# Tuning an antibody Fv against gacY

This Fv covers a patch of helices and loops on gacY, a Rho GTPase-activating protein from Dictyostelium discoideum. The surface mixes basic side chains, small polar residues and exposed hydrophobic groups.

Target: APLEDVINRPDNPGEIPVLFEKGIAYLSRRGLQVEGLFRLSGANSQIKSLRQGFDQGEDVDLEDVEDVHTVAGLLKLYLRELPSPLFPFDLYSSFIEISKGEQTKPQKVESLKLLLSLLPPANKALSKHLFKFLGKVIENSSVNKMNSVNLSIVFAPNLLKDKEGNVMDAVADAQFVNQVVQLILDNINILF

Starting Fv: VH: QVQLVQSGAEVKKPGSSVKVSCKASGYTFSSYAMNWVRQAPGQGLEWIGQIIPIFGTANYNAKFQGRVTITVDKSTTTAYMELSSLRSEDTAVYFCARGPYYDFWSGYFDYWGQGTTVTVSS VL: DIQMTQSPSSLSASVGDRVTITCKASQDISSYVAWYQQKPGKAPKFLIYAASSLQSGVPDRFSGSGSGTDFTLTISSLQPEDFATYFCQQYDSYPYTFGQGTKLEIK

Computed backbone of the complex, before any changes:
């Protein structure tokens, strides 16, 4: 379902999907010191089952999930399966242009600030919650081994994609997609 | 056309080490997991571990933890599997196998190398 | 570790026959199953992912089904080139594990 439809459901009282709200809360308590967070995989069947519970409007309790990587996987799966990516299709070229451009990093950050202000309200709210949480993951990278480079690699393909993209275009752009996400991760306090 | 070409057969003594190579071509090497799987004579398949080259870290079947090291050389698009403290039961054909694009939910192996026979005997 | 148990361990069939091979997981793995074909002296060949999705280039006489713990590979009309050993593999969770194989022989 589109992000806007999810946040408007009666079973979703907050400004972001309840799946994300509960997942971030869980990972904030249990995940920040876990090696390979978001890089390592949980059980695919459990991730799918949890996703289906949230999709059906069930009151899913993540407290019973012992494997931190299952909850991390749940958040990544949600982002990947959005009909329109968190950073929408129509902004893809703009994000890539910032990465490819020869501007200084401060100039690129200013361009990112403007570009992020163009996100639809639901996308903006989810981006803020996600990236503020990823900032906490980075703060703990000496233990969890997930710095901004590693997180950009994991999250970039789940955050933005070319609507018209074939495999060869996606492969060719991957470095630039990773770079722009890394730039966001390196500047969370400025951008959010 | 994806191709995985492995190093040649090896004969080893117990207690020694073997290092098998897997040269990849026809795709963006760094973006797909590389797995190692072995097959003892007349037996089934056993997953040894994997590496996703863009991260540079490996994940191992606990059975082999401490004896196996999986590495990559991105400049030559080559993966390596080194198995130490060899025993006669390590006699097997060792395959490299490509996993899906480095997303988190897929673990099937779509392209396989031709295999490398490792024989451990005194 | 998730155990994958195939049956039968071997079977004989004639060209044109419908052949069914089963695979049982030791726990619920949803649909995270792949199937492979292996001919003597060769590497496995990828056939099916997600229990039922055919890989590009695989003949449509091959099909897969199942969810949960019980999975089936079916060859609807056996051809001479289908003589091989077949393996299921779970990719629900680490370590990835394979069934012990089903050897399909031509009668």
């Amino acid at each position: 379902a589109p992000l806007e439809d999810v946040i408007n459901r009666p079973d979703n009282p907050g400004e972001i999907p309840v799946l994300f709200e509960k997942g971030i809360a869980y990972l904030s308590r249990r995940g920040l010191q876990v090696e390979g967070l978001f890089r390592l995989s949980g059980a695919n069947s459990q991730i799918k089952s949890l996703r289906q519970g949230f999709d059906q409007g069930e009151d899913v309790d993540l407290e019973d999930v012992e494997d931190v990587h299952t909850v991390a996987g749940l958040l990544k799966l949600y982002l990947r399966e959005l009909p329109s990516p968190l950073f929408p299709f129509d902004l893809y070229s703009s994000f890539i242009e910032i990465s490819k451009g020869e501007q200084t990093k401060p100039q690129k950050v200013e361009s990112l600030k403007l570009l992020l202000s163009l996100l639809p309200p639901a996308n903006k709210a989810l981006s803020k919650h996600l990236f503020k949480f990823l900032g906490k993951v980075i703060e703990n990278s000496s233990v969890n081994k997930m710095n901004s480079v590693n997180l950009s690699i994991v999250f970039a393909p789940n955050l933005l994609k070319d609507k018209e993209g074939n495999v060869m275009d996606a492969v060719a752009d991957a470095q630039f997609v990773n770079q722009v996400v890394q730039l966001i991760l390196d500047n969370i306090n400025i951008l959010f | 056309q994806v191709q995985l070409v492995q190093s040649g057969a090896e004969v080893k003594k117990p207690g020694s080490s073997v290092k098998v190579s897997c040269k990849a071509s026809g795709y963006t090497f760094s973006s797909y997991a590389m797995n190692w799987v072995r097959q003892a004579p007349g037996q089934g398949l056993e997953w040894i571990g994997q590496i996703i080259p863009i991260f540079g870290t490996a994940n191992y079947n606990a059975k082999f933890q401490g004896r196996v090291t999986i590495t990559v050389d991105k400049s030559t698009t080559t993966a390596y599997m080194e198995l130490s403290s060899l025993r006669s039961e390590d006699t097997a054909v060792y395959f490299c196998a490509r996993g899906p694009y480095y997303d988190f939910w897929s673990g099937y192996f779509d392209y396989w190398g031709q295999g490398t026979t490792v024989t451990v005997s005194s | 570790d998730i155990q994958m148990t195939q049956s039968p361990s071997s079977l004989s069939a004639s060209v044109g026959d419908r052949v069914t091979i089963t695979c049982k997981a030791s726990q619920d793995i949803s649909s995270y199953v792949a199937w492979y074909q292996q001919k003597p002296g060769k590497a496995p060949k990828f056939l099916i992912y997600a229990a039922s999705s055919l890989q590009s280039g695989v003949p449509d006489r091959f099909s897969g089904s199942g969810s949960g713990t019980d999975f089936t590979l079916t060859i609807s009309s056996l051809q001479p080139e289908d003589f091989a050993t077949y393996f299921c593999q779970q990719y629900d969770s680490y370590p990835y594990t394979f069934g012990q194989g089903t050897k399909l022989e031509i009668k």

All structures and binding calls here come from computation, not experiment. H: and L: mark the binder's heavy and light chains, and unprefixed residues belong to gacY. Numbering runs sequentially along each chain. The baseline is the best design so far.

## Variant 1

H:Tyr27Gly and H:Ser31Asp in CDR-H1 come with H:Tyr108Pro in CDR-H3. None of the original residues touches gacY consistently. Here's what the trio does: it lowers predicted affinity.

The replacements make no steady contacts either, although H:Thr57 now rests against Arg39. The cost may be indirect, since glycine and proline both alter backbone preferences.

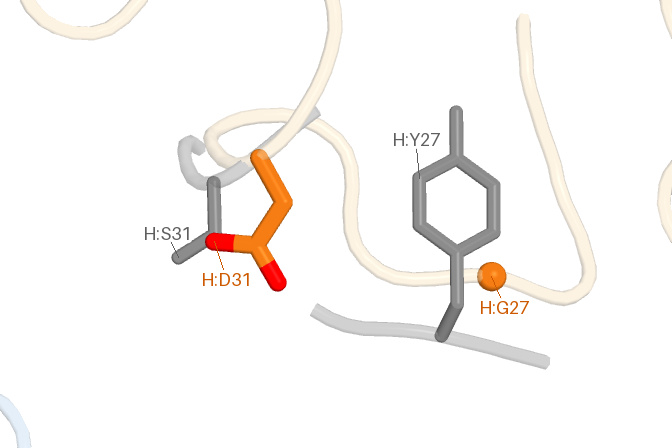
H:Ser31Asp and H:Tyr27Gly, with old side chains gray and new ones orange; target residues, blue in these close-ups, are too distant to appear here. Dashes in these pictures mark polar contacts in a single prediction; the text counts only contacts that most of the models share.

## Variant 2

H:Tyr27Gly and H:Ser31Asp now accompany H:Ile52Tyr in CDR-H2, another position without steady contact. The predicted binding call: greatly weakened relative to the baseline.

H:Tyr52 only grazes Arg39. Its larger ring may fit poorly in this setting, but the contacts don't explain so large a loss.

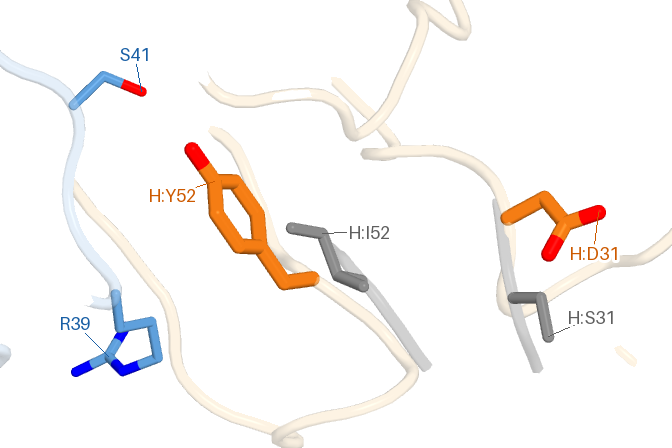
H:Ile52Tyr and H:Ser31Asp, shown with Arg39 and Ser41.

## Variant 3

H:Tyr27Gly and H:Ser31Asp join H:Ser106Thr, which replaces a CDR-H3 serine lacking any steady partner. Judged against the baseline, the modelled hold is slightly firmer, and all three mutations carry forward.

The H:Thr106 backbone hydrogen-bonds to Asn44, and H:Tyr101 gains a bond to the Arg39 backbone. Branched threonine may steady the loop, though it isn't tested alone.

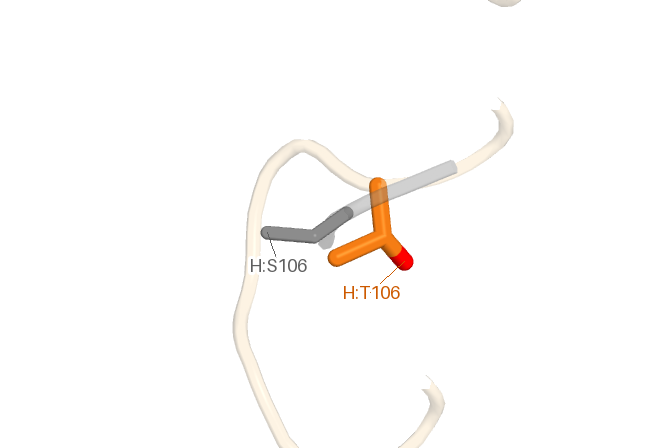
H:Ser106Thr, with no target residue near enough to draw.

## Variant 4

H:Phe104Trp, H:Trp105Gln and H:Thr106Ser rewrite the middle of CDR-H3. The phenylalanine lies against Lys76, Leu77 and Arg80, the tryptophan covers Asn44, Ile47, Lys48 and Leu77, and the threonine bonds to Asn44. This set is worth a look, because it severely impairs predicted binding.

H:Trp104 keeps Leu77 and Arg80, but H:Gln105 disengages and H:Ser106 merely brushes Asn44. Lost aromatic packing probably outweighs a new bond from L:Ser30 to Lys48.

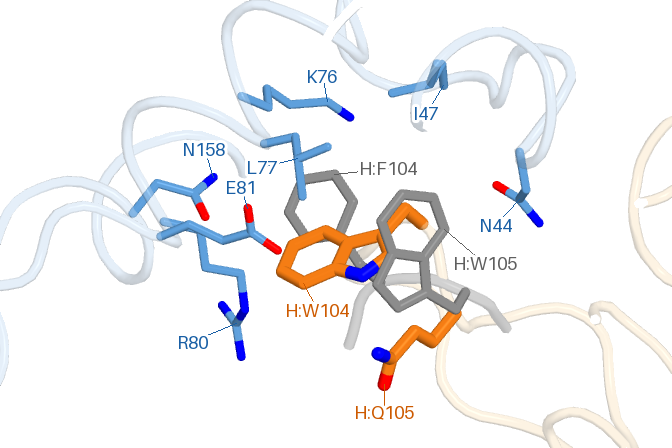
H:Phe104Trp and H:Trp105Gln, shown with Asn44, Ile47, Lys76, Leu77 and Arg80.

## Variant 5

H:Thr57Glu replaces a hydrogen-bond partner of Arg39, H:Phe104Thr removes the ring on Lys76, Leu77 and Arg80, and L:Ser93Arg changes a CDR-L3 contact with Ala43. Grafting these onto the baseline leaves its predicted grip about unchanged, so they aren't kept.

H:Thr104 contacts Ser41, Ile47 and Asn44, L:Arg93 bonds to Ser45, and H:Tyr102 bonds to Arg80 and Asn158. However, H:Asp103 loses its salt bridge to Arg80, and H:Glu57 approaches the similarly charged Glu35. Gains and losses plausibly cancel.

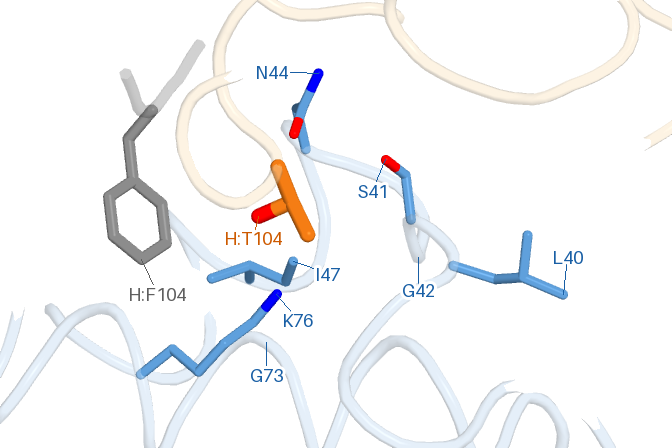
H:Phe104Thr near Ser41, Asn44 and Ile47, with the old binder overlaid on the new pose.

## Variant 6

H:Thr106Asp alters the residue bonded to Asn44, and H:Gly107Ser alters its noncontacting neighbour. Here's what the pair does: it lowers expected affinity.

Neither replacement engages gacY, while H:Phe104 loses Leu77 and H:Trp105 loses Lys48. Adding a charge or removing glycine's flexibility may displace those rings.

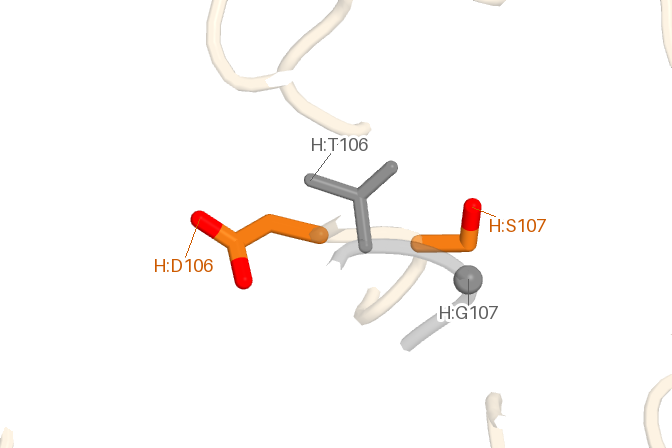
H:Thr106Asp and H:Gly107Ser, with no target residue within drawing range.

## Variant 7

H:Trp105His shrinks the ring spanning Asn44, Ile47, Lys48 and Leu77, while H:Thr106Ser reverts the neighbour bonded to Asn44. The computed binding call: weakened relative to the baseline.

H:His105 finds no steady partner, H:Ser106 hardly reaches Asn44, and H:Tyr101 loses its Arg39 bond. Histidine seems too small and polar to replace tryptophan, though the reversion may share the blame, as in variant 4.

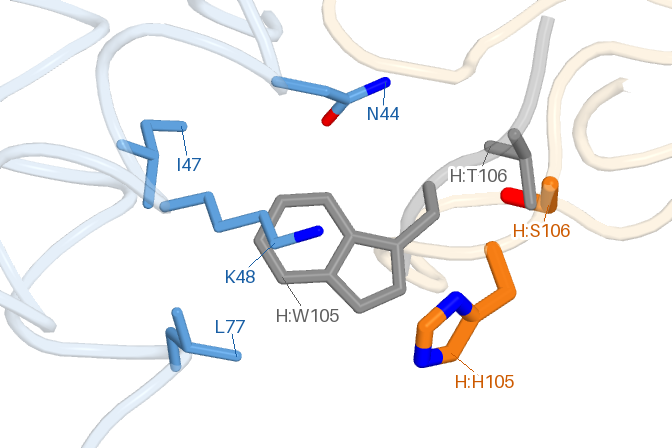
H:Trp105His and H:Thr106Ser, shown with Asn44, Ile47, Lys48 and Leu77.

## Variant 8

H:Asp31Tyr in CDR-H1, H:Tyr111Ser in CDR-H3 and L:Leu54Arg in CDR-L2 all replace residues without steady contacts. Judged against the baseline, the predicted hold is firmer, and this becomes the new baseline.

Only H:Tyr31 reaches gacY, hydrogen-bonding to Asn178 on a helix. Tyrosine's longer reach is a plausible explanation, but the other mutations could contribute indirectly.

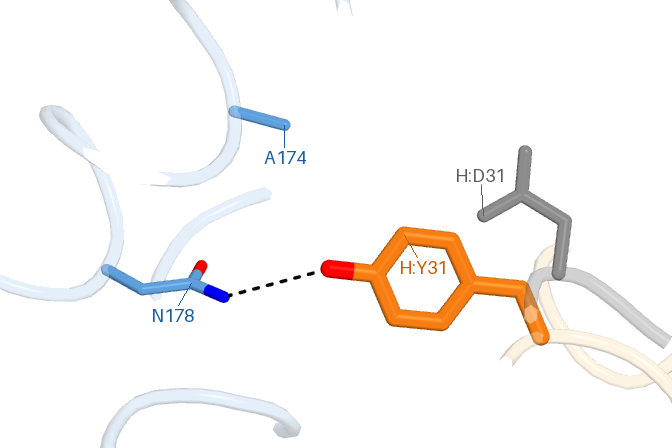
H:Asp31Tyr beside Ala174 and Asn178.

## Variant 9

H:Thr28Ile, H:Gln50Tyr and H:Ser111Tyr change noncontacting positions across the heavy-chain CDRs. With them come H:Phe104Thr, at the Lys76/Leu77/Arg80 patch, and L:Ser93Arg, beside Ala43. The combination deserves a look, because it impairs modelled binding.

H:Ile28 meets Val171, but H:Tyr50 only skims Leu40 and H:Thr104 scarcely reaches Arg80. H:Tyr31 and H:Tyr101 lose their bonds to Asn178 and Arg39. Scattered new packing apparently cannot replace these bonds and the ring.

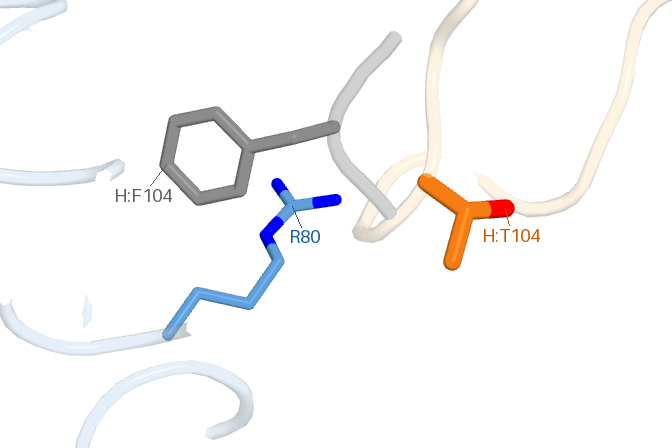
H:Phe104Thr near Arg80, with the old binder superimposed on the new pose.

## Variant 10

H:Ile52Tyr and H:Tyr108Pro, at noncontacting positions, accompany H:Thr57Glu and L:Ser93Arg, which replace partners of Arg39 and Ala43 respectively. Adding them leaves the computed grip roughly unchanged, and the baseline stays.

H:Glu57 lies against Arg39 but near Glu35, and L:Arg93 bonds to Ser45. H:Tyr102 trades Arg80 and Pro157 for Val154 and the backbones of Phe38 and Arg39. This looks like an even exchange.

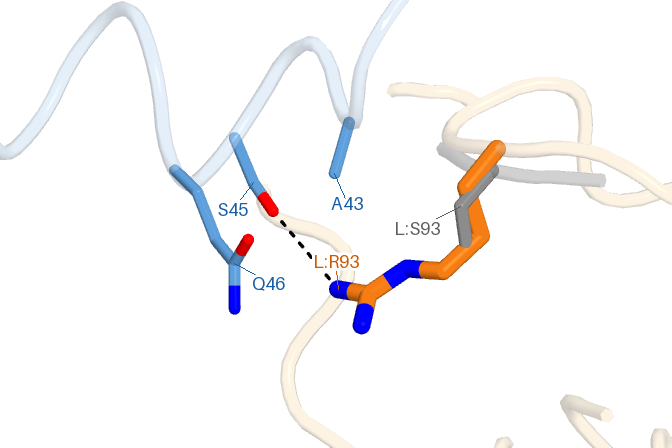
L:Ser93Arg with Ala43, Ser45 and Gln46.

## Variant 11

L:Ser93Arg comes alone, replacing the serine against Ala43. Here's what it does by itself: it lowers predicted affinity.

Arginine keeps Ala43 and bonds to Ser45, and the H:Phe104 backbone bonds to Asn44. Meanwhile, H:Tyr31 loses Asn178, H:Tyr101 loses Arg39 and H:Tyr102 loses Pro157. The local gain seems to cost heavy-chain contacts elsewhere.

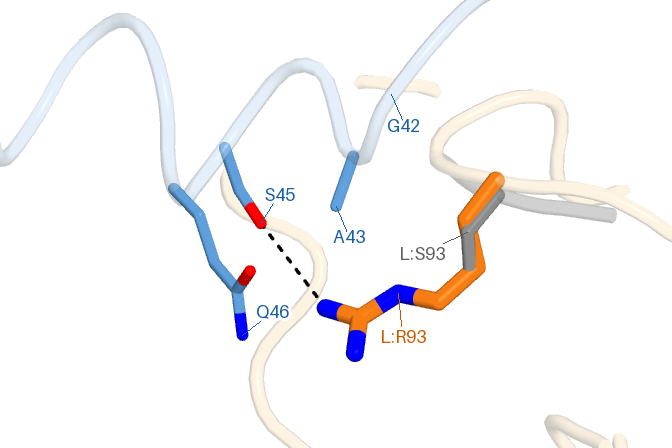
L:Ser93Arg among Gly42, Ala43, Ser45 and Gln46.

## Variant 12

H:Thr28Ile, H:Tyr108Pro and the CDR-L1 mutation L:Ser31Asp replace residues with no steady contact in the baseline. The predicted binding call: sharply weakened.

L:Asp31 forms a salt bridge with Lys48, and H:Ile28 grazes Val171. However, H:Thr57 and H:Tyr101 lose their hydrogen bonds to Arg39, and H:Phe104 leaves Lys76. Proline may distort CDR-H3 here, although variant 10 carries it without a net loss.

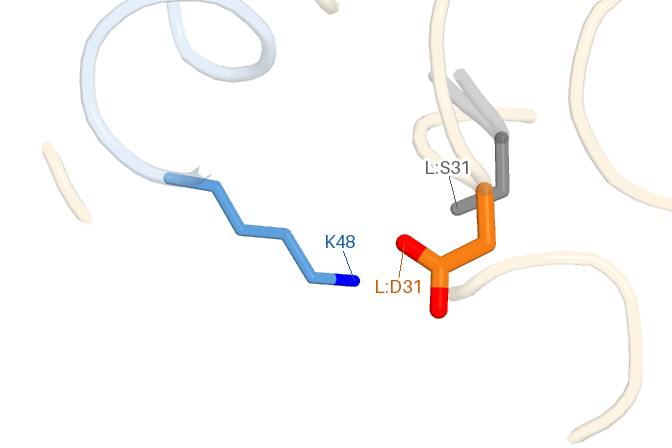
L:Ser31Asp beside Lys48.

## Variant 13

H:Thr57Glu replaces the threonine bonded to Arg39, and H:Phe104Tyr adds a hydroxyl to the ring on Lys76, Leu77 and Arg80. Judged against the baseline, the modelled hold is far looser.

H:Glu57 forms a salt bridge with Arg39, but the pose shifts, H:Tyr104 moves to Ser41 and Asn44, and H:Phe55 loses Ile153. The hydroxyl may favor polar partners at the expense of the original packing, though its effect isn't isolated.

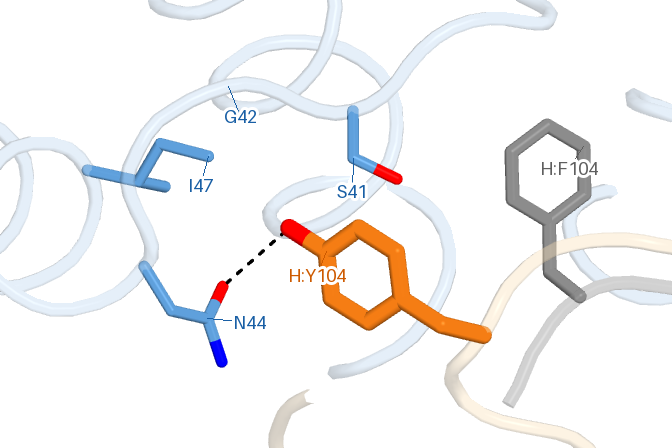
H:Phe104Tyr near Ser41, Gly42, Asn44 and Ile47, with the old binder overlaid on the new pose.

## Variant 14

H:Ile52Tyr and L:Ser31Asp change noncontacting residues, while H:Thr57Glu and L:Ser93Arg change partners of Arg39 and Ala43. This set is worth a look, because it slightly improves predicted binding, and it is kept.

L:Asp31 pairs with Lys48 and L:Arg93 bonds to Ser45. H:Glu57 rests on Arg39 near Glu35, and H:Tyr52 has no steady contact. Compared with variant 10, this adds L:Asp31 and retains H:Tyr108, so either could supply the edge.

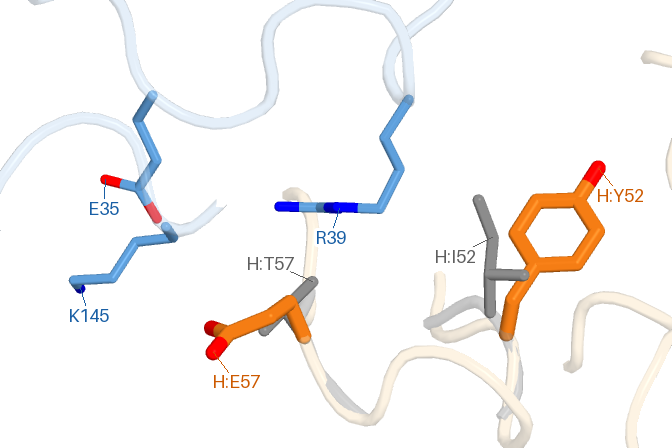
H:Thr57Glu and H:Ile52Tyr, shown with Glu35, Arg39 and Lys145.

## What gacY wants from a binder

Variant 14 is the best overall, with a confidently modelled interface and far better predicted binding than the starting Fv.

Final Fv: VH: QVQLVQSGAEVKKPGSSVKVSCKASGGTFSYYAMNWVRQAPGQGLEWIGQIYPIFGEANYNAKFQGRVTITVDKSTTTAYMELSSLRSEDTAVYFCARGPYYDFWTGYFDSWGQGTTVTVSS VL: DIQMTQSPSSLSASVGDRVTITCKASQDISDYVAWYQQKPGKAPKFLIYAASSRQSGVPDRFSGSGSGTDFTLTISSLQPEDFATYFCQQYDRYPYTFGQGTKLEIK

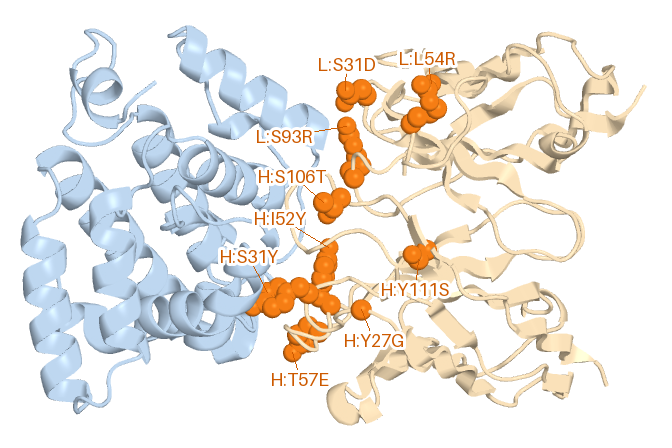
The final complex, with gacY pale blue, the Fv pale orange and side chains that differ from the start as orange spheres.

The predictions favor an aromatic CDR-H3, with H:Phe104 and H:Trp105 around Leu77 and acidic H:Asp103 against Arg80. Threonine appears to suit H:106, although its Asn44 bond isn't among the final contacts. Hydrophobic H:Ile54 and H:Phe55 cover the Ile153 region, while L:Tyr91 and L:Asp92 hydrogen-bond around Asn44. These CDR-H2 and CDR-L3 residues, like H:Asp103, are never mutated, so their importance is inferred from contacts.

At the edges, the favored combinations include a tyrosine at H:31 reaching Asn178 and an aspartate at L:31 facing Lys48. The predictions argue against replacing either central aromatic, putting proline at H:108 or using L:Ser93Arg alone. They also favor preserving the existing fit over simply adding bonds, since a new salt bridge can accompany a large predicted loss when contacts elsewhere give way.